Antibody variants against the rice glycine cleavage system H protein

The target is the mitochondrial glycine cleavage system H protein of Oryza sativa subsp. indica: STVLDGLKYSSSHEWVKNDGSVATIGITDHAQGHLGEVVFVELPEAGAKVSQGGAFGNVESVKATSDINSPISGEVVEVNDKLSETPGLINSSPYEDGWMIKVKPSSPSELDALLDPAKYTKHCEEEDAH

The starting antibody Fv, with heavy (HC) and light (LC) chains each numbered sequentially, is: VH: EVQLVQSGAEVKKPGSSVKVSCKASGGIFSDDTISWVRQAPGQGLEWMGVINVAYGNTNYAQKFQGRVTITADESTSTAYMELSSLRSEDTAVYYCARQAIDILAEDKTTYWGQGTLVTVSS VL: NFMLTQPHSVSESPGKTVTISCTRSSGKRRLRNVQWYQQRPGSAPTTVIYDYDKRASGVPDRFSGSIDSSSNSASLTISGLKTEDEADYYCQSDDFSHQSWVFGGGTKLTVL

Modelled complex:
Amino acid sequence: STVLDGLKYSSSHEWVKNDGSVATIGITDHAQGHLGEVVFVELPEAGAKVSQGGAFGNVESVKATSDINSPISGEVVEVNDKLSETPGLINSSPYEDGWMIKVKPSSPSELDALLDPAKYTKHCEEEDAH
Amino acid sequence: EVQLVQSGAEVKKPGSSVKVSCKASGGIFSDDTISWVRQAPGQGLEWMGVINVAYGNTNYAQKFQGRVTITADESTSTAYMELSSLRSEDTAVYYCARQAIDILAEDKTTYWGQGTLVTVSS
Amino acid sequence: NFMLTQPHSVSESPGKTVTISCTRSSGKRRLRNVQWYQQRPGSAPTTVIYDYDKRASGVPDRFSGSIDSSSNSASLTISGLKTEDEADYYCQSDDFSHQSWVFGGGTKLTVL
Repeated sequence: STVLDGLKYSSSHEWVKNDGSVATIGITDHAQGHLGEVVFVELPEAGAKVSQGGAFGNVESVKATSDINSPISGEVVEVNDKLSETPGLINSSPYEDGWMIKVKPSSPSELDALLDPAKYTKHCEEEDAH
Repeated sequence: EVQLVQSGAEVKKPGSSVKVSCKASGGIFSDDTISWVRQAPGQGLEWMGVINVAYGNTNYAQKFQGRVTITADESTSTAYMELSSLRSEDTAVYYCARQAIDILAEDKTTYWGQGTLVTVSS
Repeated sequence: NFMLTQPHSVSESPGKTVTISCTRSSGKRRLRNVQWYQQRPGSAPTTVIYDYDKRASGVPDRFSGSIDSSSNSASLTISGLKTEDEADYYCQSDDFSHQSWVFGGGTKLTVL
């Protein structure tokens, strides 16, 4: 699985790309690979407020269903509408076309609690060892 | 063998506060959320709020915003719910409920504490 | 928040099958994120179904869950009813736009 530089990660397998004023959020290549084929995604409406660690949506694969938790607090300013018709973008393009929400962060220091790429890679290795 | 053990029943006067504890065992406490749910006599389940243990972030039902505070202490694997400005309508059994947050967790069962009766007598 | 509607009560004879419904109020979203809890008198709730159709550990396979997109509902089905199944049953779903839980009103199952 791929872990990109320049992103921050949660231990529950969400990624965030902070562009300064807007942060983009999705699930990692590691998560999509273990979930298998994604067949449904439920996401919030734009305008919703999310808290760091709070569930903002749900992903359903052929094997499993799981909540997706926000790595940061803020207001949802954009939702990826393509995922309702083409949820497989999460599998084929987890870091690009498979993004889920964009958030205007309310507490930028929350990024400090997240894992950098090296720590996230170690987390995945430790999880897989069990 | 996830277990949640709550503090004992309490009798409170109107206007006071109550703090209920929920001690978790089994699994990794910081990998979970803890929700608090109450049930008034003869009534259904009512969600009060949740804490993500690792981050300490909370979300509260609008009805309780301003009166409820949920906290967690990782060193003791214990979550707390404090409800202030108590009224007779707050008489209920209060439950904690635990869920894993990891997308890849194999056990996503909600585990419930035994409940704590809080009686607010006028 | 949306609402989840359950029948107030259902009854059926031992050995038979009962279905308890959980219908999401009208709206644009389909109900798929559903948990089912069993609460026997005087006891805490316990999970019987998570993720709309997954049985919790130790739950007999005569308990099953399903969803129906056309009616925007979820169902808990209990076959081979036993007197021990007599309990209140609650459905629950997440409201991701408010990061909150929503419970149905509960259904009292009587096994006659």

All structures and binding effects described here are computed predictions, and none has been measured.

1. How does HC Thr58His/Leu104Ile fare against the target compared with the starting sequence? Prediction: It fares worse, so the start remains the parent sequence. HC Leu104 lies against target His13, Ala31 and His34, whereas isoleucine, which branches nearer the backbone, trades Ala31 for Glu127. HC His58 loses threonine's faint contact with target Ser51, and neighboring HC Asn59 loses its hydrogen bond to that serine. Either swap could be responsible.

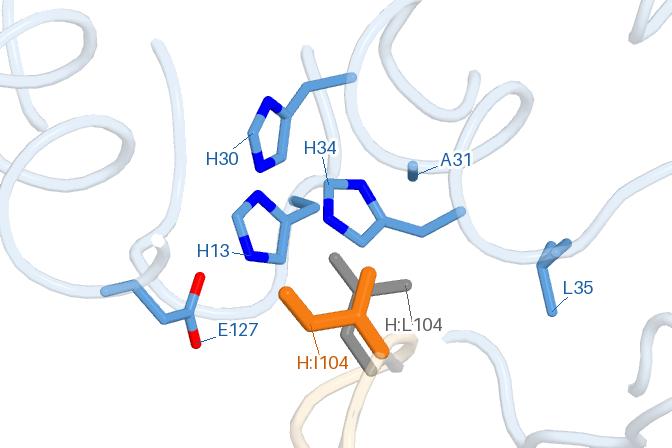
HC Leu104Ile, with the old side chain gray, the new one orange, and target residues including His13, Ala31, His34 and Glu127 blue. Only one of the repeated predictions is pictured each time, with dashes for its possible hydrogen bonds; the text goes by what most predictions agree on, which may be fewer bonds.

2. Does LC Arg29Lys strengthen the binder's hold on the target? Prediction: Yes, slightly, and this design becomes the parent sequence. Both positively charged side chains donate a hydrogen bond from CDR-L1 to the backbone of target Leu43. Elsewhere, HC Ile101 loses touch with target Ser12. The contacts do not explain the small gain.

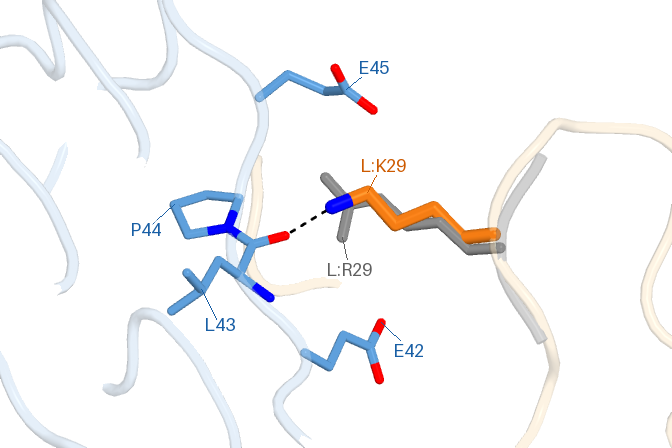
LC Arg29Lys beside target Glu42, Leu43, Pro44 and Glu45.

3. Should HC Asn57Leu be a priority when choosing binders to make? Prediction: No, expected binding falls, and the swap is dropped. In CDR-H2, asparagine rests against target Gln52 and hydrogen-bonds to its backbone. Leucine keeps the contact, but its side chain cannot make the bond, and HC Asn59 also loses its bond to target Ser51. This target loop seems to prefer a polar partner here.

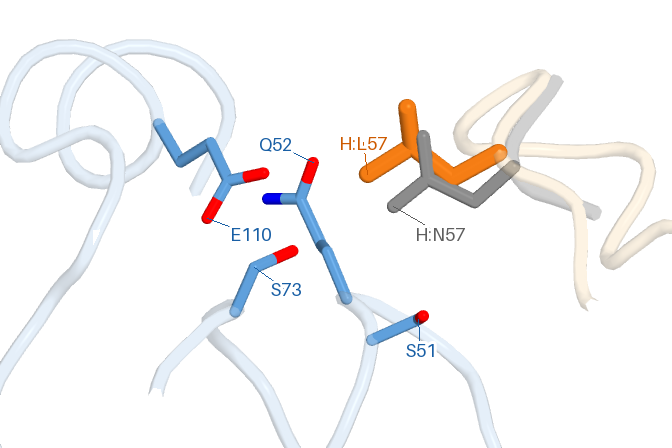
HC Asn57Leu near target Ser51, Gln52, Ser73 and Glu110.

4. What is the verdict on LC Arg32Lys? Prediction: Detrimental, so the parent sequence stands. Lysine preserves this CDR-L1 arginine's contact with target Phe40 and its salt bridge to Glu60. However, LC Tyr52 no longer lies against that glutamate, and LC Lys29 loses its bond to target Leu43. Other contacts form on the heavy chain, leaving the cause unclear, but conserving the charge is evidently not enough.

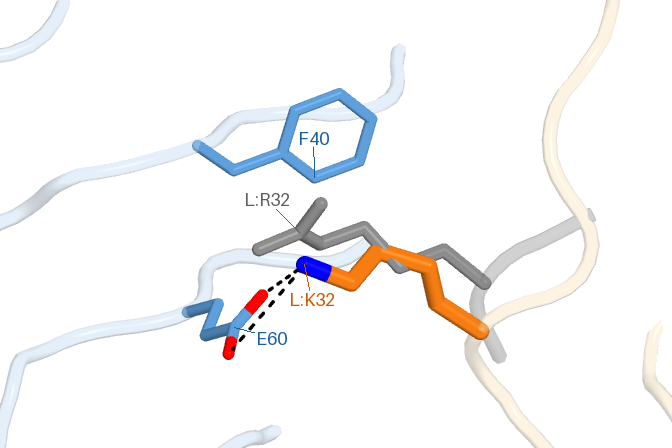
LC Arg32Lys with target Phe40 and Glu60.

5. Which label fits LC Ser97Asn: beneficial, detrimental or neutral? Prediction: Beneficial, and the swap joins the parent sequence. Serine in CDR-L3 hydrogen-bonds to the backbone of target Glu45. The larger asparagine keeps that bond and also settles against the residue, which probably gives a closer fit. Farther away, HC Ile103 gains contact with target Glu14.

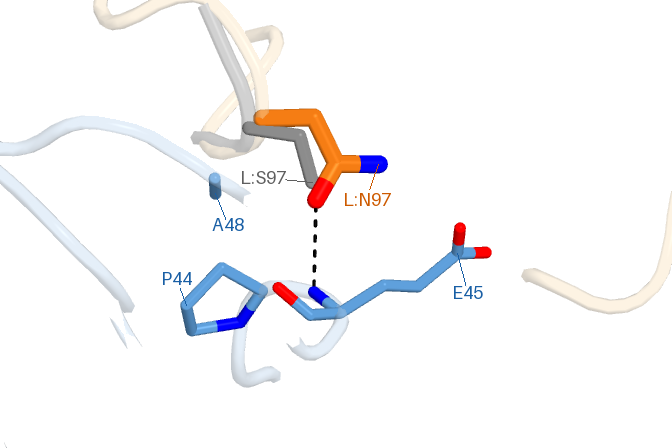
LC Ser97Asn beside target Pro44, Glu45 and Ala48.

6. Is HC Asn52Leu harmful or helpful? Prediction: Neither, apparently, and the parent sequence is unchanged. This CDR-H2 asparagine touches target Gly53 and hydrogen-bonds to its backbone. Leucine gives up the bond but covers both Gly53 and Gly54. Glycines leave the backbone accessible, so the broader contact may offset the lost bond.

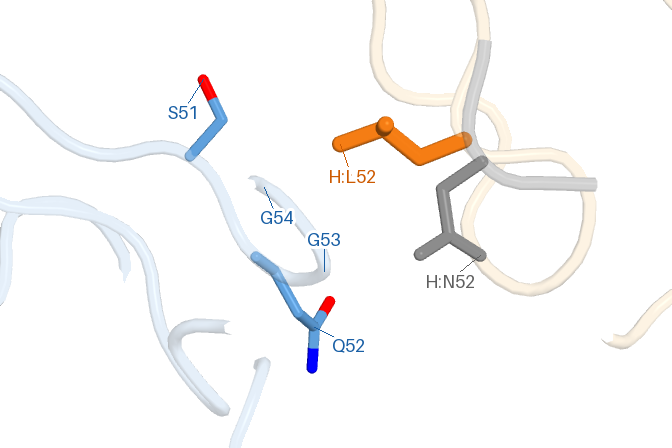
HC Asn52Leu with target Ser51, Gln52, Gly53 and Gly54.

7. How does a design with HC Tyr55Thr/LC Phe96His compare with the parent sequence? Prediction: It fares far worse, and neither swap is kept. LC Phe96 in CDR-L3 spreads across target Glu42, Ala55 through Asn58, and Asp67. Histidine retains much of that contact and hydrogen-bonds to target Glu42, Asp67 and the Gly57 backbone. In CDR-H2, HC Tyr55 covers target Gln52, Gly53 and Leu114, while threonine reaches only Gln52, bonding to its backbone. The new bonds seem not to repay the lost hydrophobic surface, though the swaps cannot be judged separately.

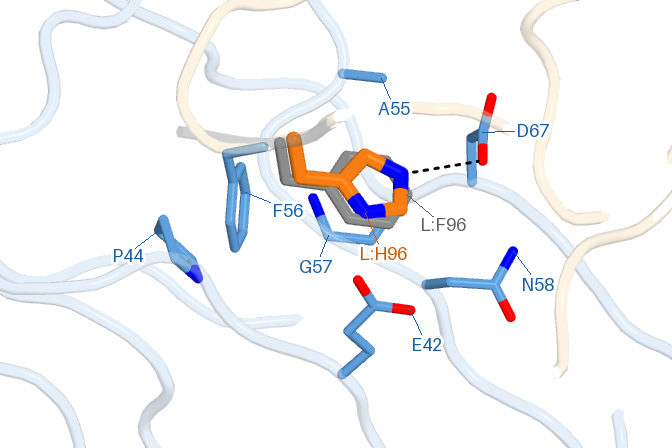
LC Phe96His among target Glu42, Ala55, Phe56, Gly57, Asn58 and Asp67.

8. Does HC Tyr55Gln/Lys108Asn tighten the binder's grip? Prediction: No, modelled binding weakens, and both swaps are discarded. Glutamine only grazes target Gln52 and Gly53 and misses Leu114, all of which the tyrosine covers. In CDR-H3, HC Asn108 keeps lysine's bond to the target Thr65 backbone but removes a positive charge facing an acidic protein. Losing the ring, the charge or both could account for the result.

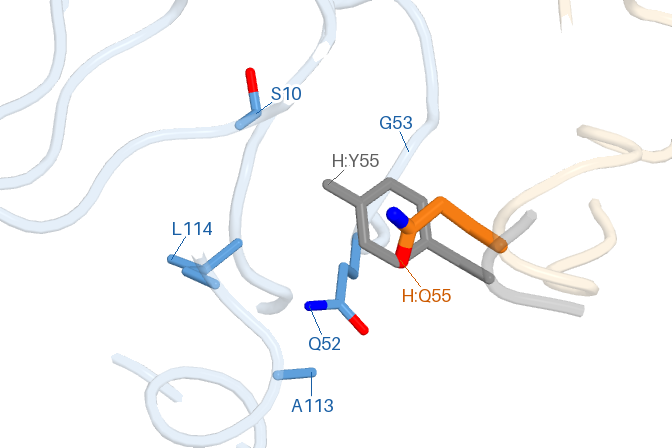
HC Tyr55Gln near target Gln52, Gly53 and Leu114.

9. Does HC Tyr55Phe deserve priority among binders to make? Prediction: Not particularly, since expected binding is about the same, and the parent sequence keeps tyrosine. Phenylalanine covers the same target residues, Gln52, Gly53 and Leu114. This suggests that the ring supplies the useful contact and the hydroxyl adds little.

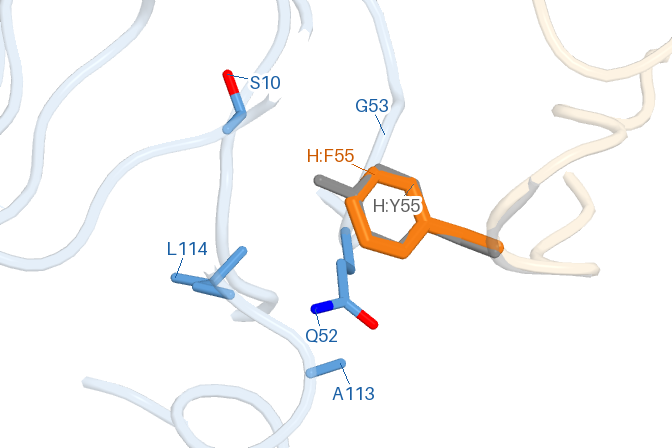
HC Tyr55Phe near target Gln52, Gly53 and Leu114.

10. What is the verdict on LC Arg32Ile? Prediction: Neutral, so arginine stays. Isoleucine forfeits the salt bridge to target Glu60 but nestles against Phe40, Asn58, Glu60 and Thr65, while LC Arg30 takes over the pairing with Glu60. Wider contact and a substitute charge may compensate. Lysine gains neither in design 4, which may be why that more conservative swap does worse.

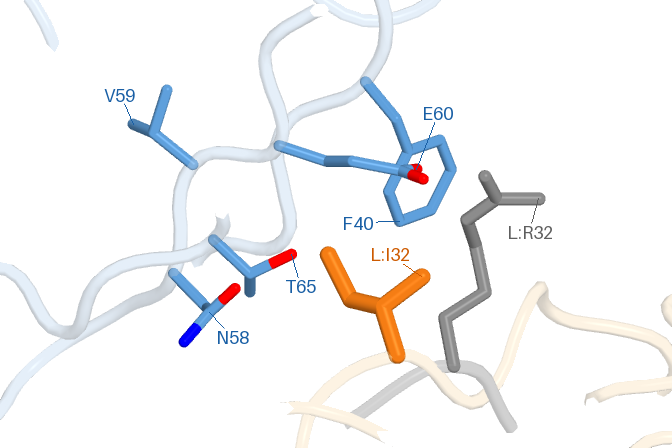
LC Arg32Ile with target Phe40, Asn58, Glu60 and Thr65.

11. Is HC Ile103Leu best labelled beneficial, detrimental or neutral? Prediction: Neutral, and it is not carried forward. This CDR-H3 isoleucine touches target Ser12, His13, Glu14, Ile27, Leu35, Ser66 and Ile68. Leucine keeps the hydrophobic contacts with Ile27 and Leu35, and its backbone hydrogen-bonds to Ser66. With HC Leu104 now also reaching target Leu35, that may be enough to balance the losses.

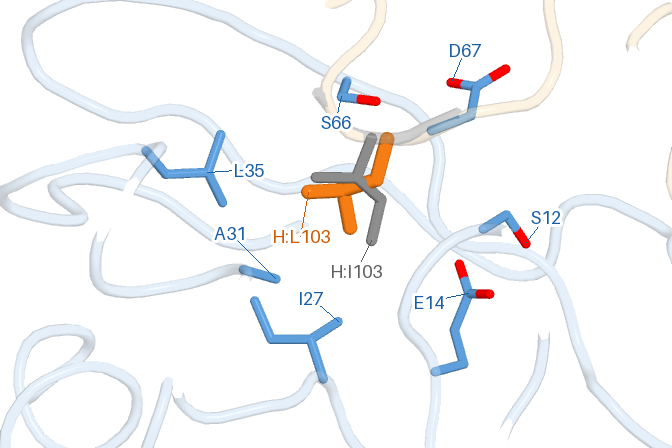
HC Ile103Leu among target Ser12, Glu14, Ile27, Leu35 and Ser66.

12. Does HC Ile101Thr/Asp102Asn harm or help? Prediction: It apparently helps, and both CDR-H3 swaps enter the parent sequence. HC Asp102 places a negative charge close to target Glu127. Neutral asparagine instead hydrogen-bonds to that glutamate and to the backbone of target Ser11. HC Thr101 keeps the bond that isoleucine's backbone makes to target Asn69. Relief of charge repulsion is a plausible explanation, although neither swap is tested alone.

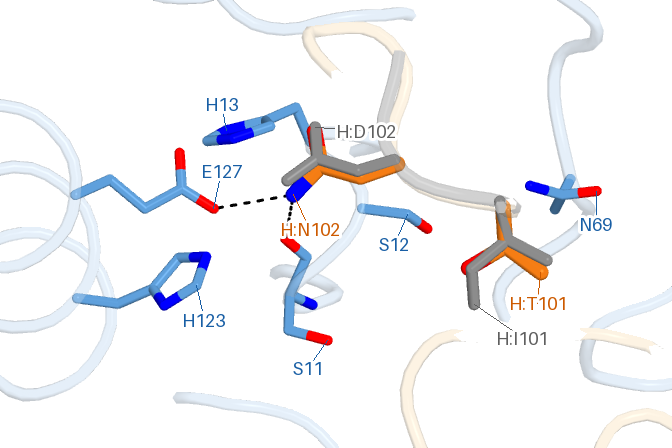
HC Ile101Thr/Asp102Asn with target Ser11, Ser12, Asn69 and Glu127.

13. How does HC Thr101His fare relative to the parent sequence? Prediction: It fares worse, so threonine stays. Histidine retains the backbone bond to target Asn69, adds side-chain bonds to Asp67 and Asn69, and leans on Asp67. However, HC Ile103 loses its backbone bond to target Ser12 and its contacts with Ser12 and Glu14. The bulky ring may gain its own contacts at the expense of the rest of the loop.

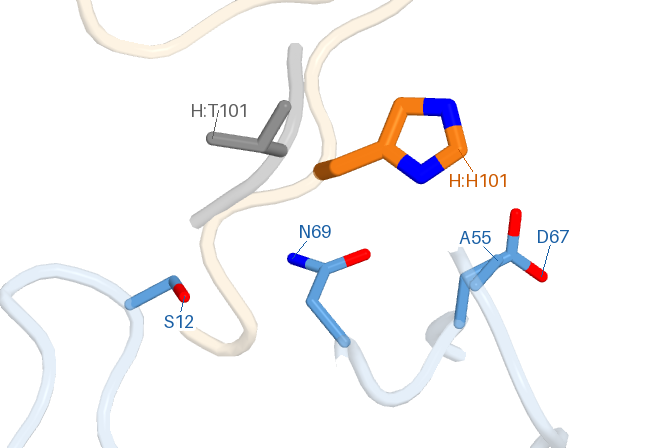
HC Thr101His near target Ser12, Ala55, Asp67 and Asn69.

14. Does HC Asn52Leu/LC Tyr52Asn strengthen the hold on the target? Prediction: No, computed binding gets weaker, and the parent sequence stands. HC Leu52 again exchanges a hydrogen bond for contact with target Gly53 and Gly54. In CDR-L2, LC Tyr52 lies against target Glu60 and hydrogen-bonds to it, whereas the shorter asparagine scarcely reaches it. The HC swap alone is neutral in design 6, albeit in an earlier parent sequence, so losing the tyrosine is the likelier cause.

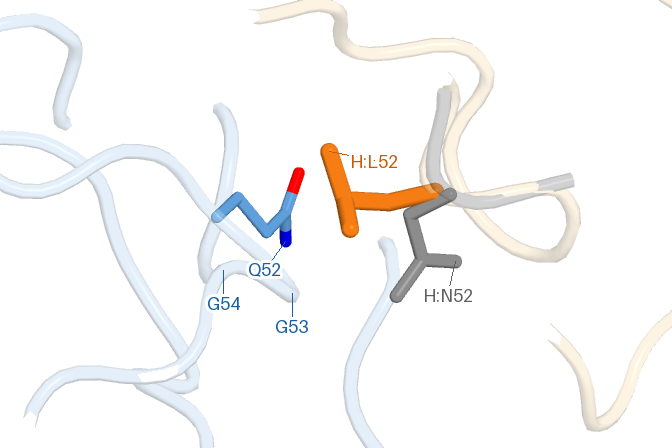
HC Asn52Leu beside target Gln52, Gly53 and Gly54.

The best overall is design 12, which carries HC Ile101Thr/Asp102Asn and LC Arg29Lys/Ser97Asn. It is predicted to bind far better than the start, with a confidently modelled interface. Its sequence is: VH: EVQLVQSGAEVKKPGSSVKVSCKASGGIFSDDTISWVRQAPGQGLEWMGVINVAYGNTNYAQKFQGRVTITADESTSTAYMELSSLRSEDTAVYYCARQATNILAEDKTTYWGQGTLVTVSS VL: NFMLTQPHSVSESPGKTVTISCTRSSGKKRLRNVQWYQQRPGSAPTTVIYDYDKRASGVPDRFSGSIDSSSNSASLTISGLKTEDEADYYCQSDDFNHQSWVFGGGTKLTVL

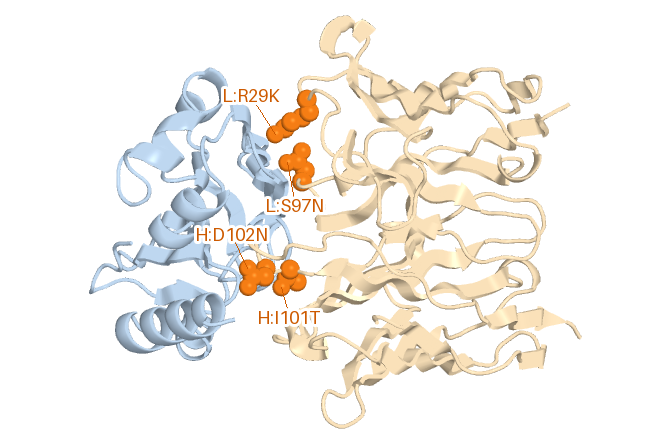
The whole final complex, with the target pale blue, the binder pale orange, and side chains that differ from the start as orange spheres.

Against this target, the predictions favor hydrophobic contacts supported by well-placed polar groups. HC 103 suits isoleucine or leucine against target Ile27 and Leu35, with HC Leu104 alongside. Aromatic rings appear to carry much of the rest: tyrosine or phenylalanine at HC 55, phenylalanine at LC 96 across target Ala55 through Asn58, and tyrosine at LC 52 against target Glu60.

Among polar positions, the predictions favor asparagine at HC 57 and LC 97, each bonding to the target backbone, and HC Thr101 together with an uncharged HC Asn102 near target Glu127. Lysine has a slight edge at LC 29. HC 52 accepts asparagine or leucine, and LC 32 accepts arginine or isoleucine.

They argue against leucine at HC 57, lysine at LC 32 and histidine at HC 101. With less certainty, because the evidence comes from paired swaps, they also discourage a negative charge beside target Glu127 and smaller or more polar replacements for the aromatic rings.